A binder for this site on an anti-sigma factor antagonist from unclassified Acidobacteriota faced a mixed surface. Oily, flexible methionines lay beside a serine and exposed backbone, with tyrosines, aspartates and arginines around them. The chemical problem was to cover the nonpolar atoms without stranding the polar ones away from water.

Target sequence: MMQLAFDEHRDVTIVRVQEAKLTYPVLSSFFSEIRQRVESGARKLVIDLQAVSYLDSASIGCLMDIHRLLQEKGGAVRLSGLQPRVETMISMTGVHKIVPLHRDEGEALEGFSSPGGRAR

Starting minibinder, 69 residues: MNEKEIKKELKKKFKKYYEILKSFPGSEKARLYKELAEGAIEYIEKAPDIEFFVLLDKKAKKAFKKLQQ

This is the structural model for those sequences.
Amino acid sequence: MMQLAFDEHRDVTIVRVQEAKLTYPVLSSFFSEIRQRVESGARKLVIDLQAVSYLDSASIGCLMDIHRLLQEKGGAVRLSGLQPRVETMISMTGVHKIVPLHRDEGEALEGFSSPGGRAR
Amino acid sequence: MNEKEIKKELKKKFKKYYEILKSFPGSEKARLYKELAEGAIEYIEKAPDIEFFVLLDKKAKKAFKKLQQ
Repeated sequence: MMQLAFDEHRDVTIVRVQEAKLTYPVLSSFFSEIRQRVESGARKLVIDLQAVSYLDSASIGCLMDIHRLLQEKGGAVRLSGLQPRVETMISMTGVHKIVPLHRDEGEALEGFSSPGGRAR
Repeated sequence: MNEKEIKKELKKKFKKYYEILKSFPGSEKARLYKELAEGAIEYIEKAPDIEFFVLLDKKAKKAFKKLQQ
């Protein structure tokens, strides 16, 4: 069973991934939990990856799928707390140009206070 | 070209990238793209969408051209 914790800050849902490895076996649970919240009205998400030391192509692809889900509903997703390897892997795919990466949660939350940045 | 055909073509490209990138064992960037290509080969048939793989193909192709210069 995948370990996630959910927090709220104003209208932002913070998804804390409590797995050291975010890889294929847990991705269906990961996406399903987020889909449920989006169907219940969540529109602004921060995915906290500070516990994650490894991810694979499937997990990075899943982050794109979450982005697309939110965009279809008029929302957005941002990532925070990336460890160096995780940041490098995501950046090498170009996904960072579509899903914003932040050093910490405060920076990600401030991103939702800025105009634009969802679609171009 | 439908999504299934696009996935088949992309999978073929990722297999080619994987094989060529094996030829650059001293490059960390090549090693990481090889790892990403391997994962893409394993996941693409199960993926709900192709957008990530199109993006990865562009990045891997650029890296491949640079290594061959």

All structures and binding effects here were model predictions, and experiments might show otherwise.

The binder met the target mainly through helices 2 and 3 and the loop between them. On helix 2, its L32, Y33 and L36 gathered around target M92, while on helix 3 its F52 lay across a patch that included target I60, M64 and V95. Each candidate was made from the baseline, the best design up to that point, and compared with it.

The Y33F variant was predicted to bind less tightly than the baseline. On helix 2, binder Y33 had rested against target M92 and hydrogen-bonded to its backbone. Phenylalanine kept the packing but had no hydroxyl for the bond, and binder P48 also eased away from target D65. The hydroxyl probably helped, at least in this version of the interface.

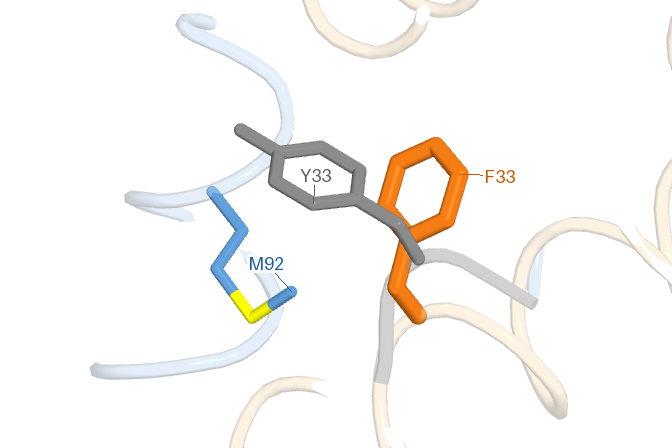
Y33F beside target M92, with the old side chain in gray, the new one in orange and the target in blue. Dashes in these pictures mark polar contacts in a single prediction; the discussion ignores those that don't recur across predictions.

K29Y/F52H was computed to be strongly unfavorable, with no reliable bound position. Binder K29, on helix 2, had only grazed target M92, whereas F52 had covered target S57, I60, G61, M64, T93 and V95. A smaller, polar histidine on that largely nonpolar patch was the likelier cause, although the mutations were not tested separately.

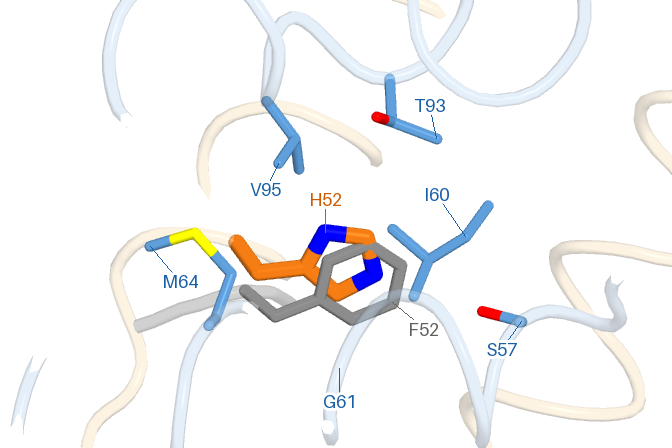
F52H among target S57, I60, G61, M64, T93 and V95.

Variant L36E/E51W was modelled as sharply affinity-lowering and could not be placed with confidence. Binder L36 had packed against target M89, M92 and T93, where a carboxylate would be costly to bury. On helix 3, E51 had touched target M64 and formed a salt bridge with R68, which tryptophan could not reproduce. Either change might have explained the drop.

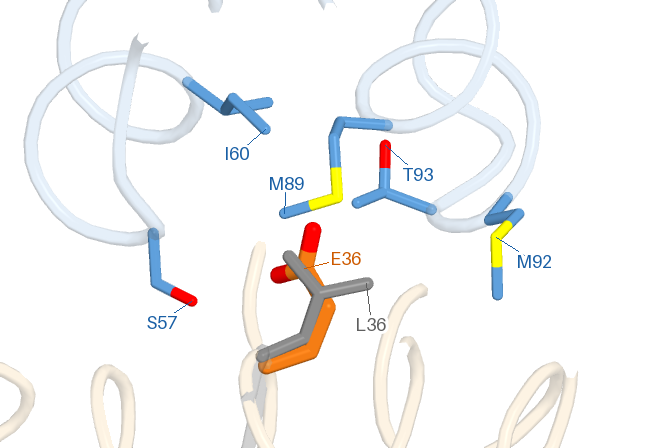
L36E, laid onto the earlier design's pose, near target S57, I60, M89, M92 and T93.

When Y43L was introduced, the predicted verdict was severe impairment. Binder Y43, on helix 2, had lain against target Y24 and A58, and with leucine no dependable pose emerged. Hydrophobicity alone seemed insufficient here, perhaps because a branched aliphatic group could not stand in for a flat ring with a polar edge.

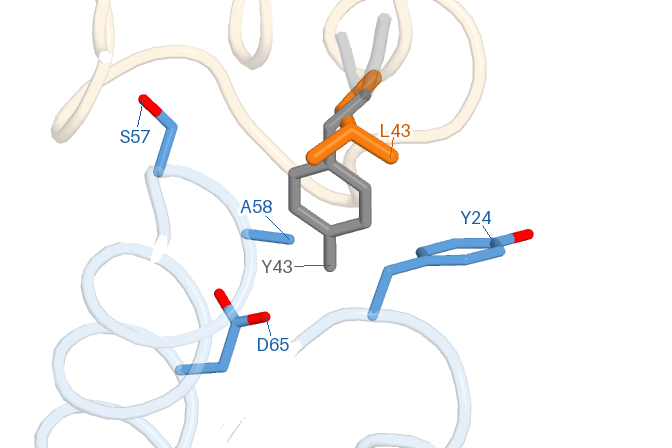
Y43L with target Y24, S57, A58 and D65.

E35L left the binder's modelled hold on the target much looser. From helix 2, E35 had hydrogen-bonded to target Y54 and paired with the charge of R85. Leucine could do neither and merely brushed target S57, suggesting that this polar edge of the site called for a polar partner.

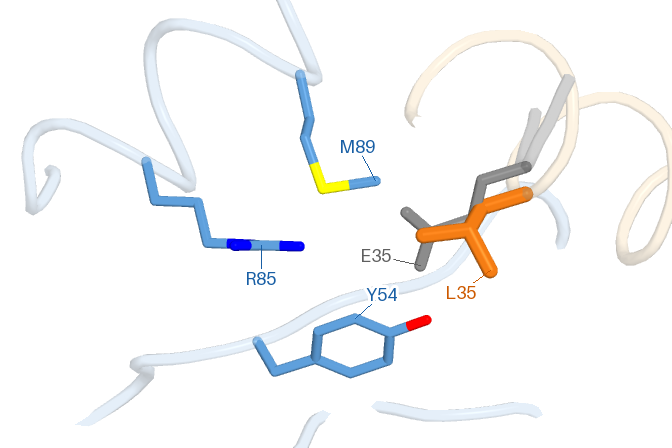
E35L near target Y54, R85 and M89.

Relative to the baseline, G39S was expected to bind better, and it was carried forward. The glycine on helix 2 had hardly reached target S57, but serine hydrogen-bonded to both its backbone and its side chain. This apparently outweighed the loss of binder L36's contact with target T93, K46's hydrogen bond to target Y24 and P48's packing against target D65. Binder K29 also settled against target M92.

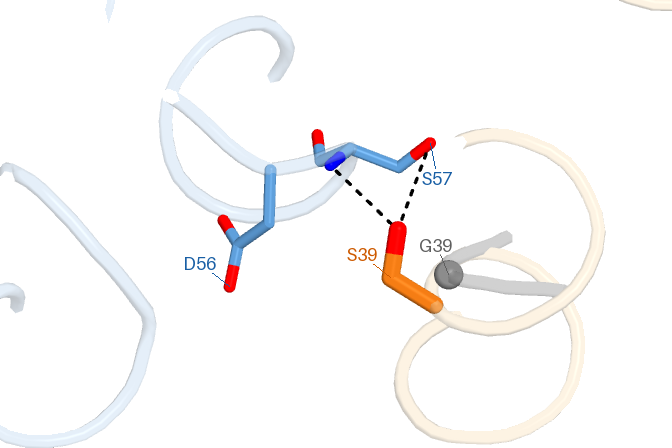
G39S beside target D56 and S57.

The complex with S39H/P48K was predicted to be less tight than the new baseline's. Histidine kept the bond to the backbone of target S57, bonded to Y54 and packed against Y54, D56 and S57, while K48 in the binder's loop reached target F31. These added contacts did not explain the decline. Losing the bond to the S57 side chain may have mattered, but neither mutation was isolated.

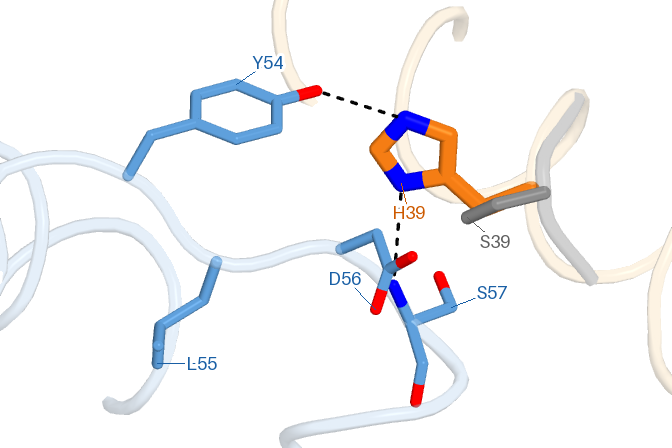
S39H with target Y54, L55, D56 and S57.

E19K had essentially no computed effect and was not kept. The position lay on binder helix 1, where neither glutamate nor lysine made lasting contact with the target, which probably explained why even a charge reversal was tolerated.

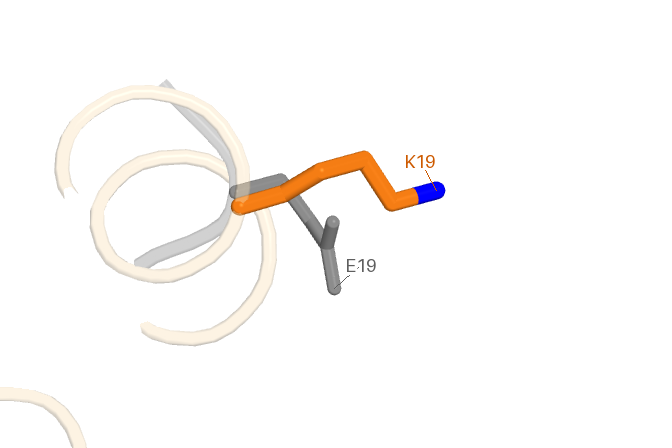
E19K, with no target residue close enough to be drawn.

Variant L32E/L36D was predicted to lower affinity greatly, and its placement was uncertain. Both binder leucines had leaned on target M89, and L32 also on M92. Neighboring acids would have to shed water to face those methionines and might also repel each other. The result echoed L36E/E51W and cast suspicion on charge at position 36, without proving it.

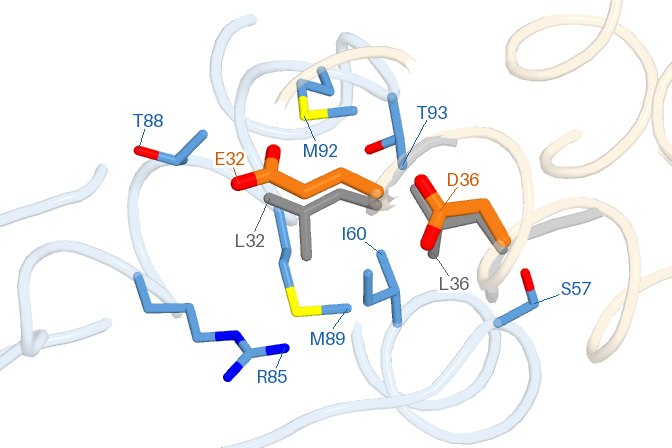
L32E/L36D, laid onto the earlier design's pose, with target S57, R85, M89, M92 and T93 among the residues drawn.

With L32F/Y43F, the computed verdict was a large impairment, and no trustworthy complex formed. Binder position 32 gained a rigid ring where leucine had fitted against target M89 and M92, while position 43 lost its hydroxyl near target Y24 and A58. Crowding at the first and lost polarity at the second were both plausible and could not be told apart.

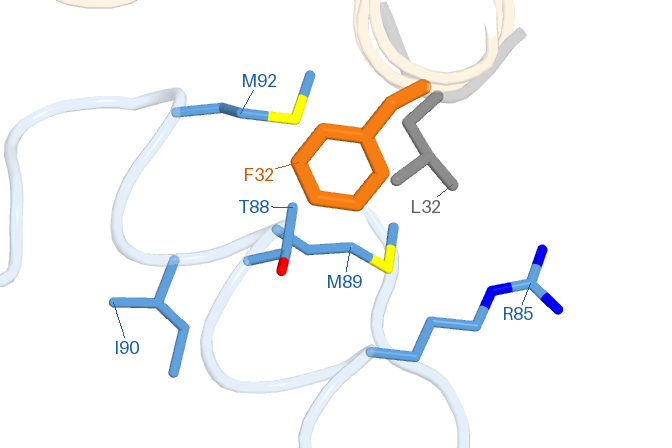
L32F, laid onto the earlier design's pose, near target R85, T88, M89, I90 and M92.

S27N/F53Y made the predicted hold tighter, and both mutations entered the baseline. Binder position 27, in a loop, had no steady contact before or after. On helix 3, Y53 just reached target S57 and A58, which phenylalanine had not. So faint a contact did little to explain the gain, and neither mutation could be credited alone.

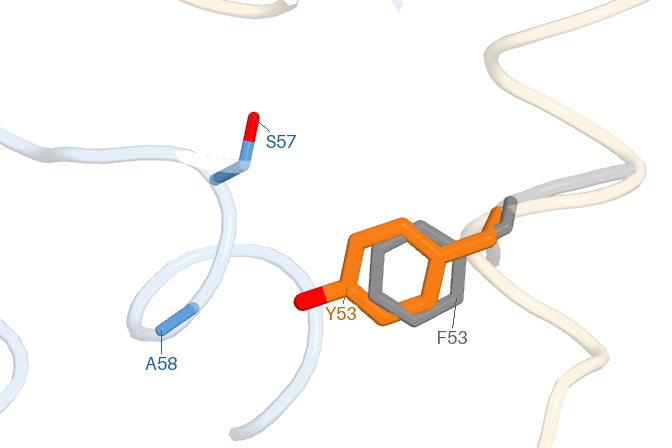
F53Y near target S57 and A58.

Against that baseline, D49S/F64V was expected to bind better, and the pair was adopted. In the binder's loop, D49 had formed a salt bridge with target R68 but sat close to the like charge of D65. Serine gave up the bridge and hydrogen-bonded to D65, plausibly turning a repulsion into an attraction. Binder position 64, on helix 3, stayed clear of the target, though an indirect contribution remained possible.

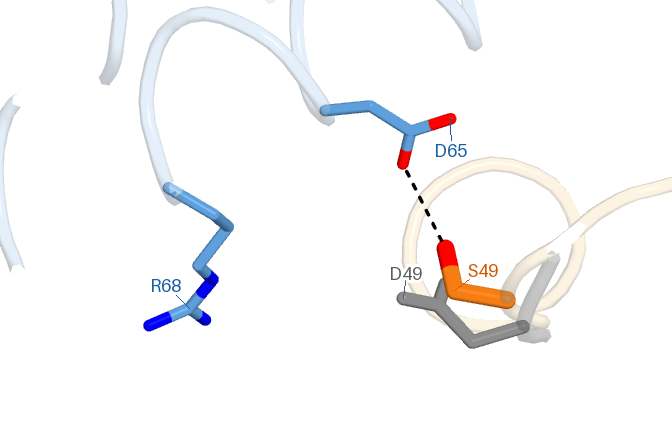
D49S with target D65 and R68.

The Y33L/K46L variant was modelled as binding about as tightly as the baseline, which stayed in place. On helix 2, the new leucines still touched target M92 and Y24, respectively. The bond to the M92 backbone disappeared, but binder K29 gained packing against target M92, and L32 against target T88 and M89, which may have compensated.

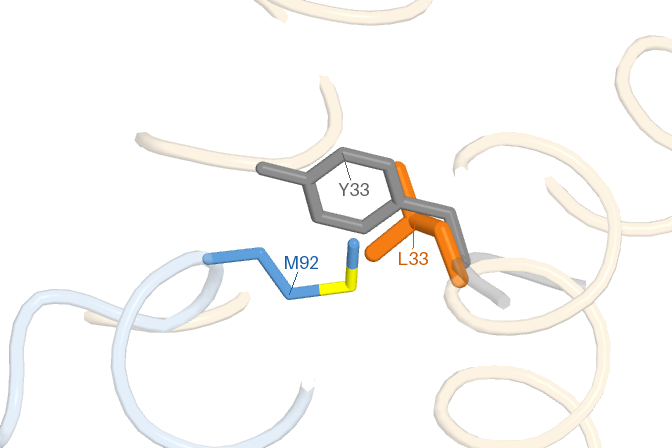
Y33L beside target M92.

A40S came out neutral in the prediction and was set aside. The alanine on helix 2 had scarcely met target S57, whereas serine hydrogen-bonded to it, and binder L55 shifted from target M64 to T93 and G94. With binder S39 already engaging that serine, another hydroxyl may only have repaid the cost of leaving water.

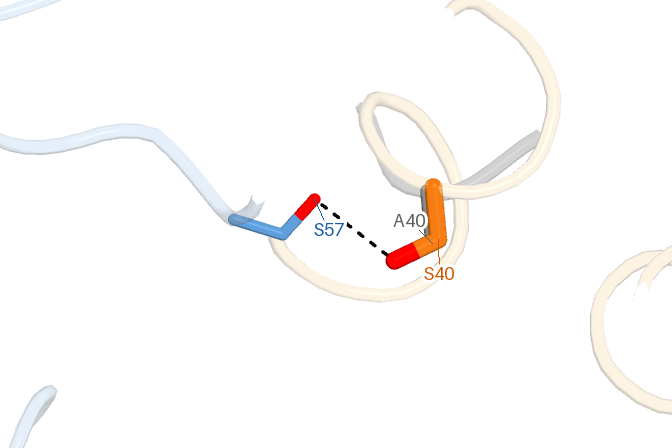
A40S beside target S57.

Variant Y33F/Y43H was computed to be affinity-preserving and was not carried forward. Binder H43 kept the packing against target Y24 and A58, consistent with a polar ring suiting that spot. F33 still touched target M92 without the backbone bond, and binder S39 lost its bond to the side chain of target S57. The contacts left it unclear why Y33F, costly alone in the starting design, was tolerated here.

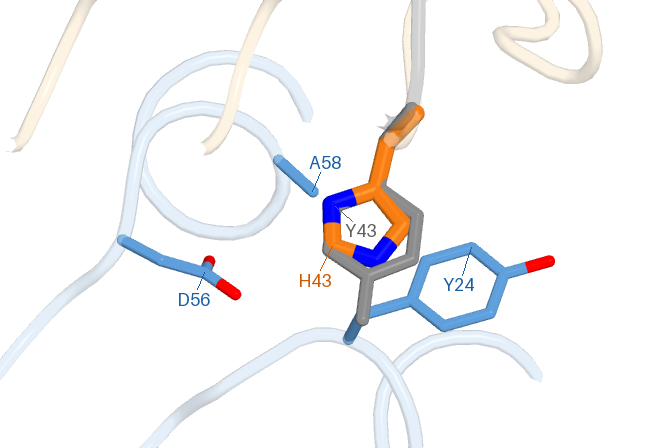
Y43H with target Y24, D56 and A58.

When L32E was introduced alone, the predicted verdict was no real change, so leucine stayed. The glutamate retained contact with target M92 and formed a salt bridge with R85, and binder E35 regained a hydrogen bond to target Y54. Position 32 thus seemed able to turn a charge toward the rim, pointing to L36D, or the combination, as the trouble in L32E/L36D, although the baseline had since changed.

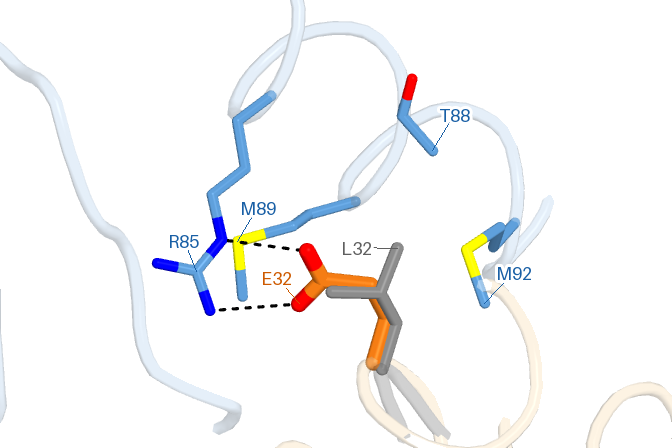
L32E near target R85, T88, M89 and M92.

P48S/K59N left the modelled hold about as it was, and the baseline stood. In the binder's loop, S48 bonded to target D65, which proline had only skimmed, but S49 lost its own bond there. On helix 3, N59 removed a positive charge near target K97 and bonded to the backbone of T93. The loop change looked like a simple exchange, while the apparent gains at position 59 brought no evident reward.

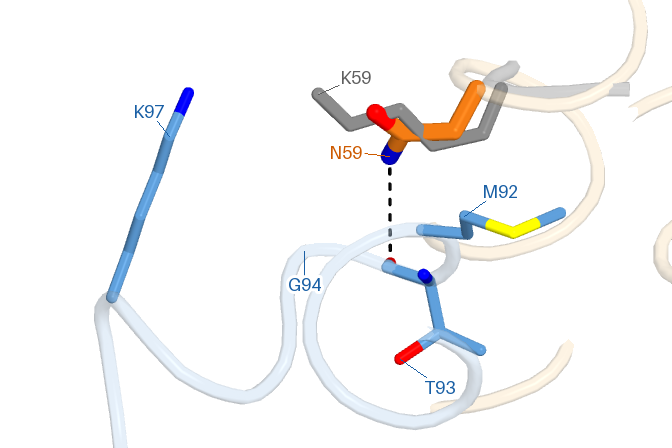
K59N with target M92, T93, G94 and K97.

Relative to the baseline, A40Y/L55Y was expected to bind far worse. Binder Y40 bonded through its backbone to target S57, and Y55, on helix 3, lay against target T93 and G94 where leucine had touched M64. The contacts alone did not account for so large a loss. The bulky rings may have strained the packing of the binder's helices, particularly where one replaced a small alanine.

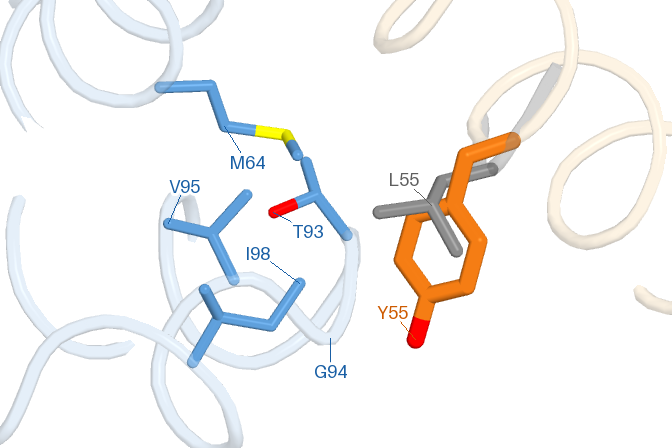
L55Y among target M64, T93, G94, V95 and I98.

The complex with P48K/K59Q was predicted to be about as tight as the baseline's, and the pair was not kept. Binder K48 packed against target F31 and D65, while Q59 touched target M92 and T93 without lysine's like charge near K97. Binder S49 again lost its bond to target D65, possibly cancelling any benefit.

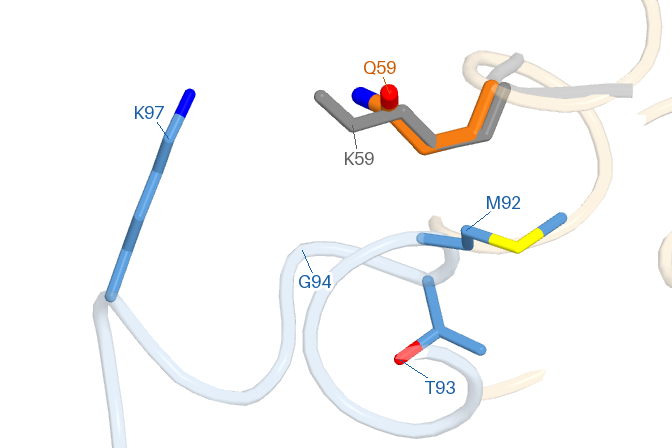
K59Q with target M92, T93, G94 and K97.

The best design overall was the baseline reached with D49S/F64V, which carried S27N/G39S/D49S/F53Y/F64V. It had a confidently modelled interface and was predicted to bind far better than the start.

Final sequence: MNEKEIKKELKKKFKKYYEILKSFPGNEKARLYKELAESAIEYIEKAPSIEFYVLLDKKAKKAVKKLQQ

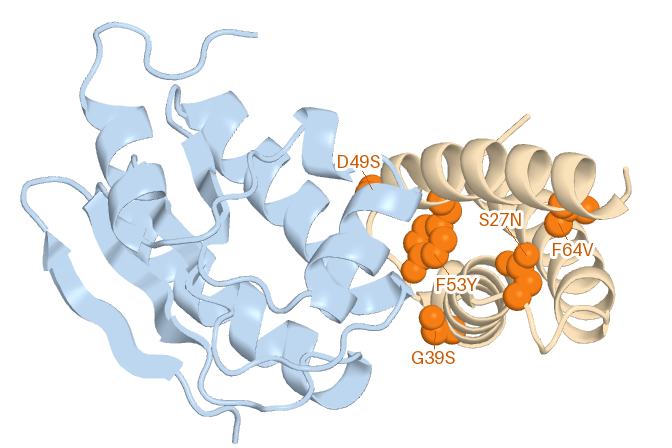
The whole final complex, with the target in pale blue, the binder in pale orange and the side chains changed by S27N/G39S/D49S/F53Y/F64V as orange spheres.

Taken together, the predictions favored a nonpolar center with well-matched polar groups around it. At the center, binder F52 covered the target's I60, M64 and V95 patch and L36 met target M89, though the evidence for both came from paired mutations. Around them, the favored binder had an acid at 35 facing target R85, a small hydroxyl at 39 for target S57, and a polar aromatic ring at 43 against target Y24 and A58. It also kept E51 opposite target R68 and, with less certain credit, used a neutral hydrogen-bond donor at 49 beside target D65.

Binder positions 32, 33, 46, 48 and 59 accepted some substitutions, although tyrosine remained the safer choice at 33. The predictions argued against leucine at 35 or 43 and, more tentatively, against acids at 36, a polar ring at 52 and added bulk at 32, 39, 40 or 55. Extra contacts alone often brought no predicted gain, and matching each side chain's size and polarity to its target neighbors appeared to matter more.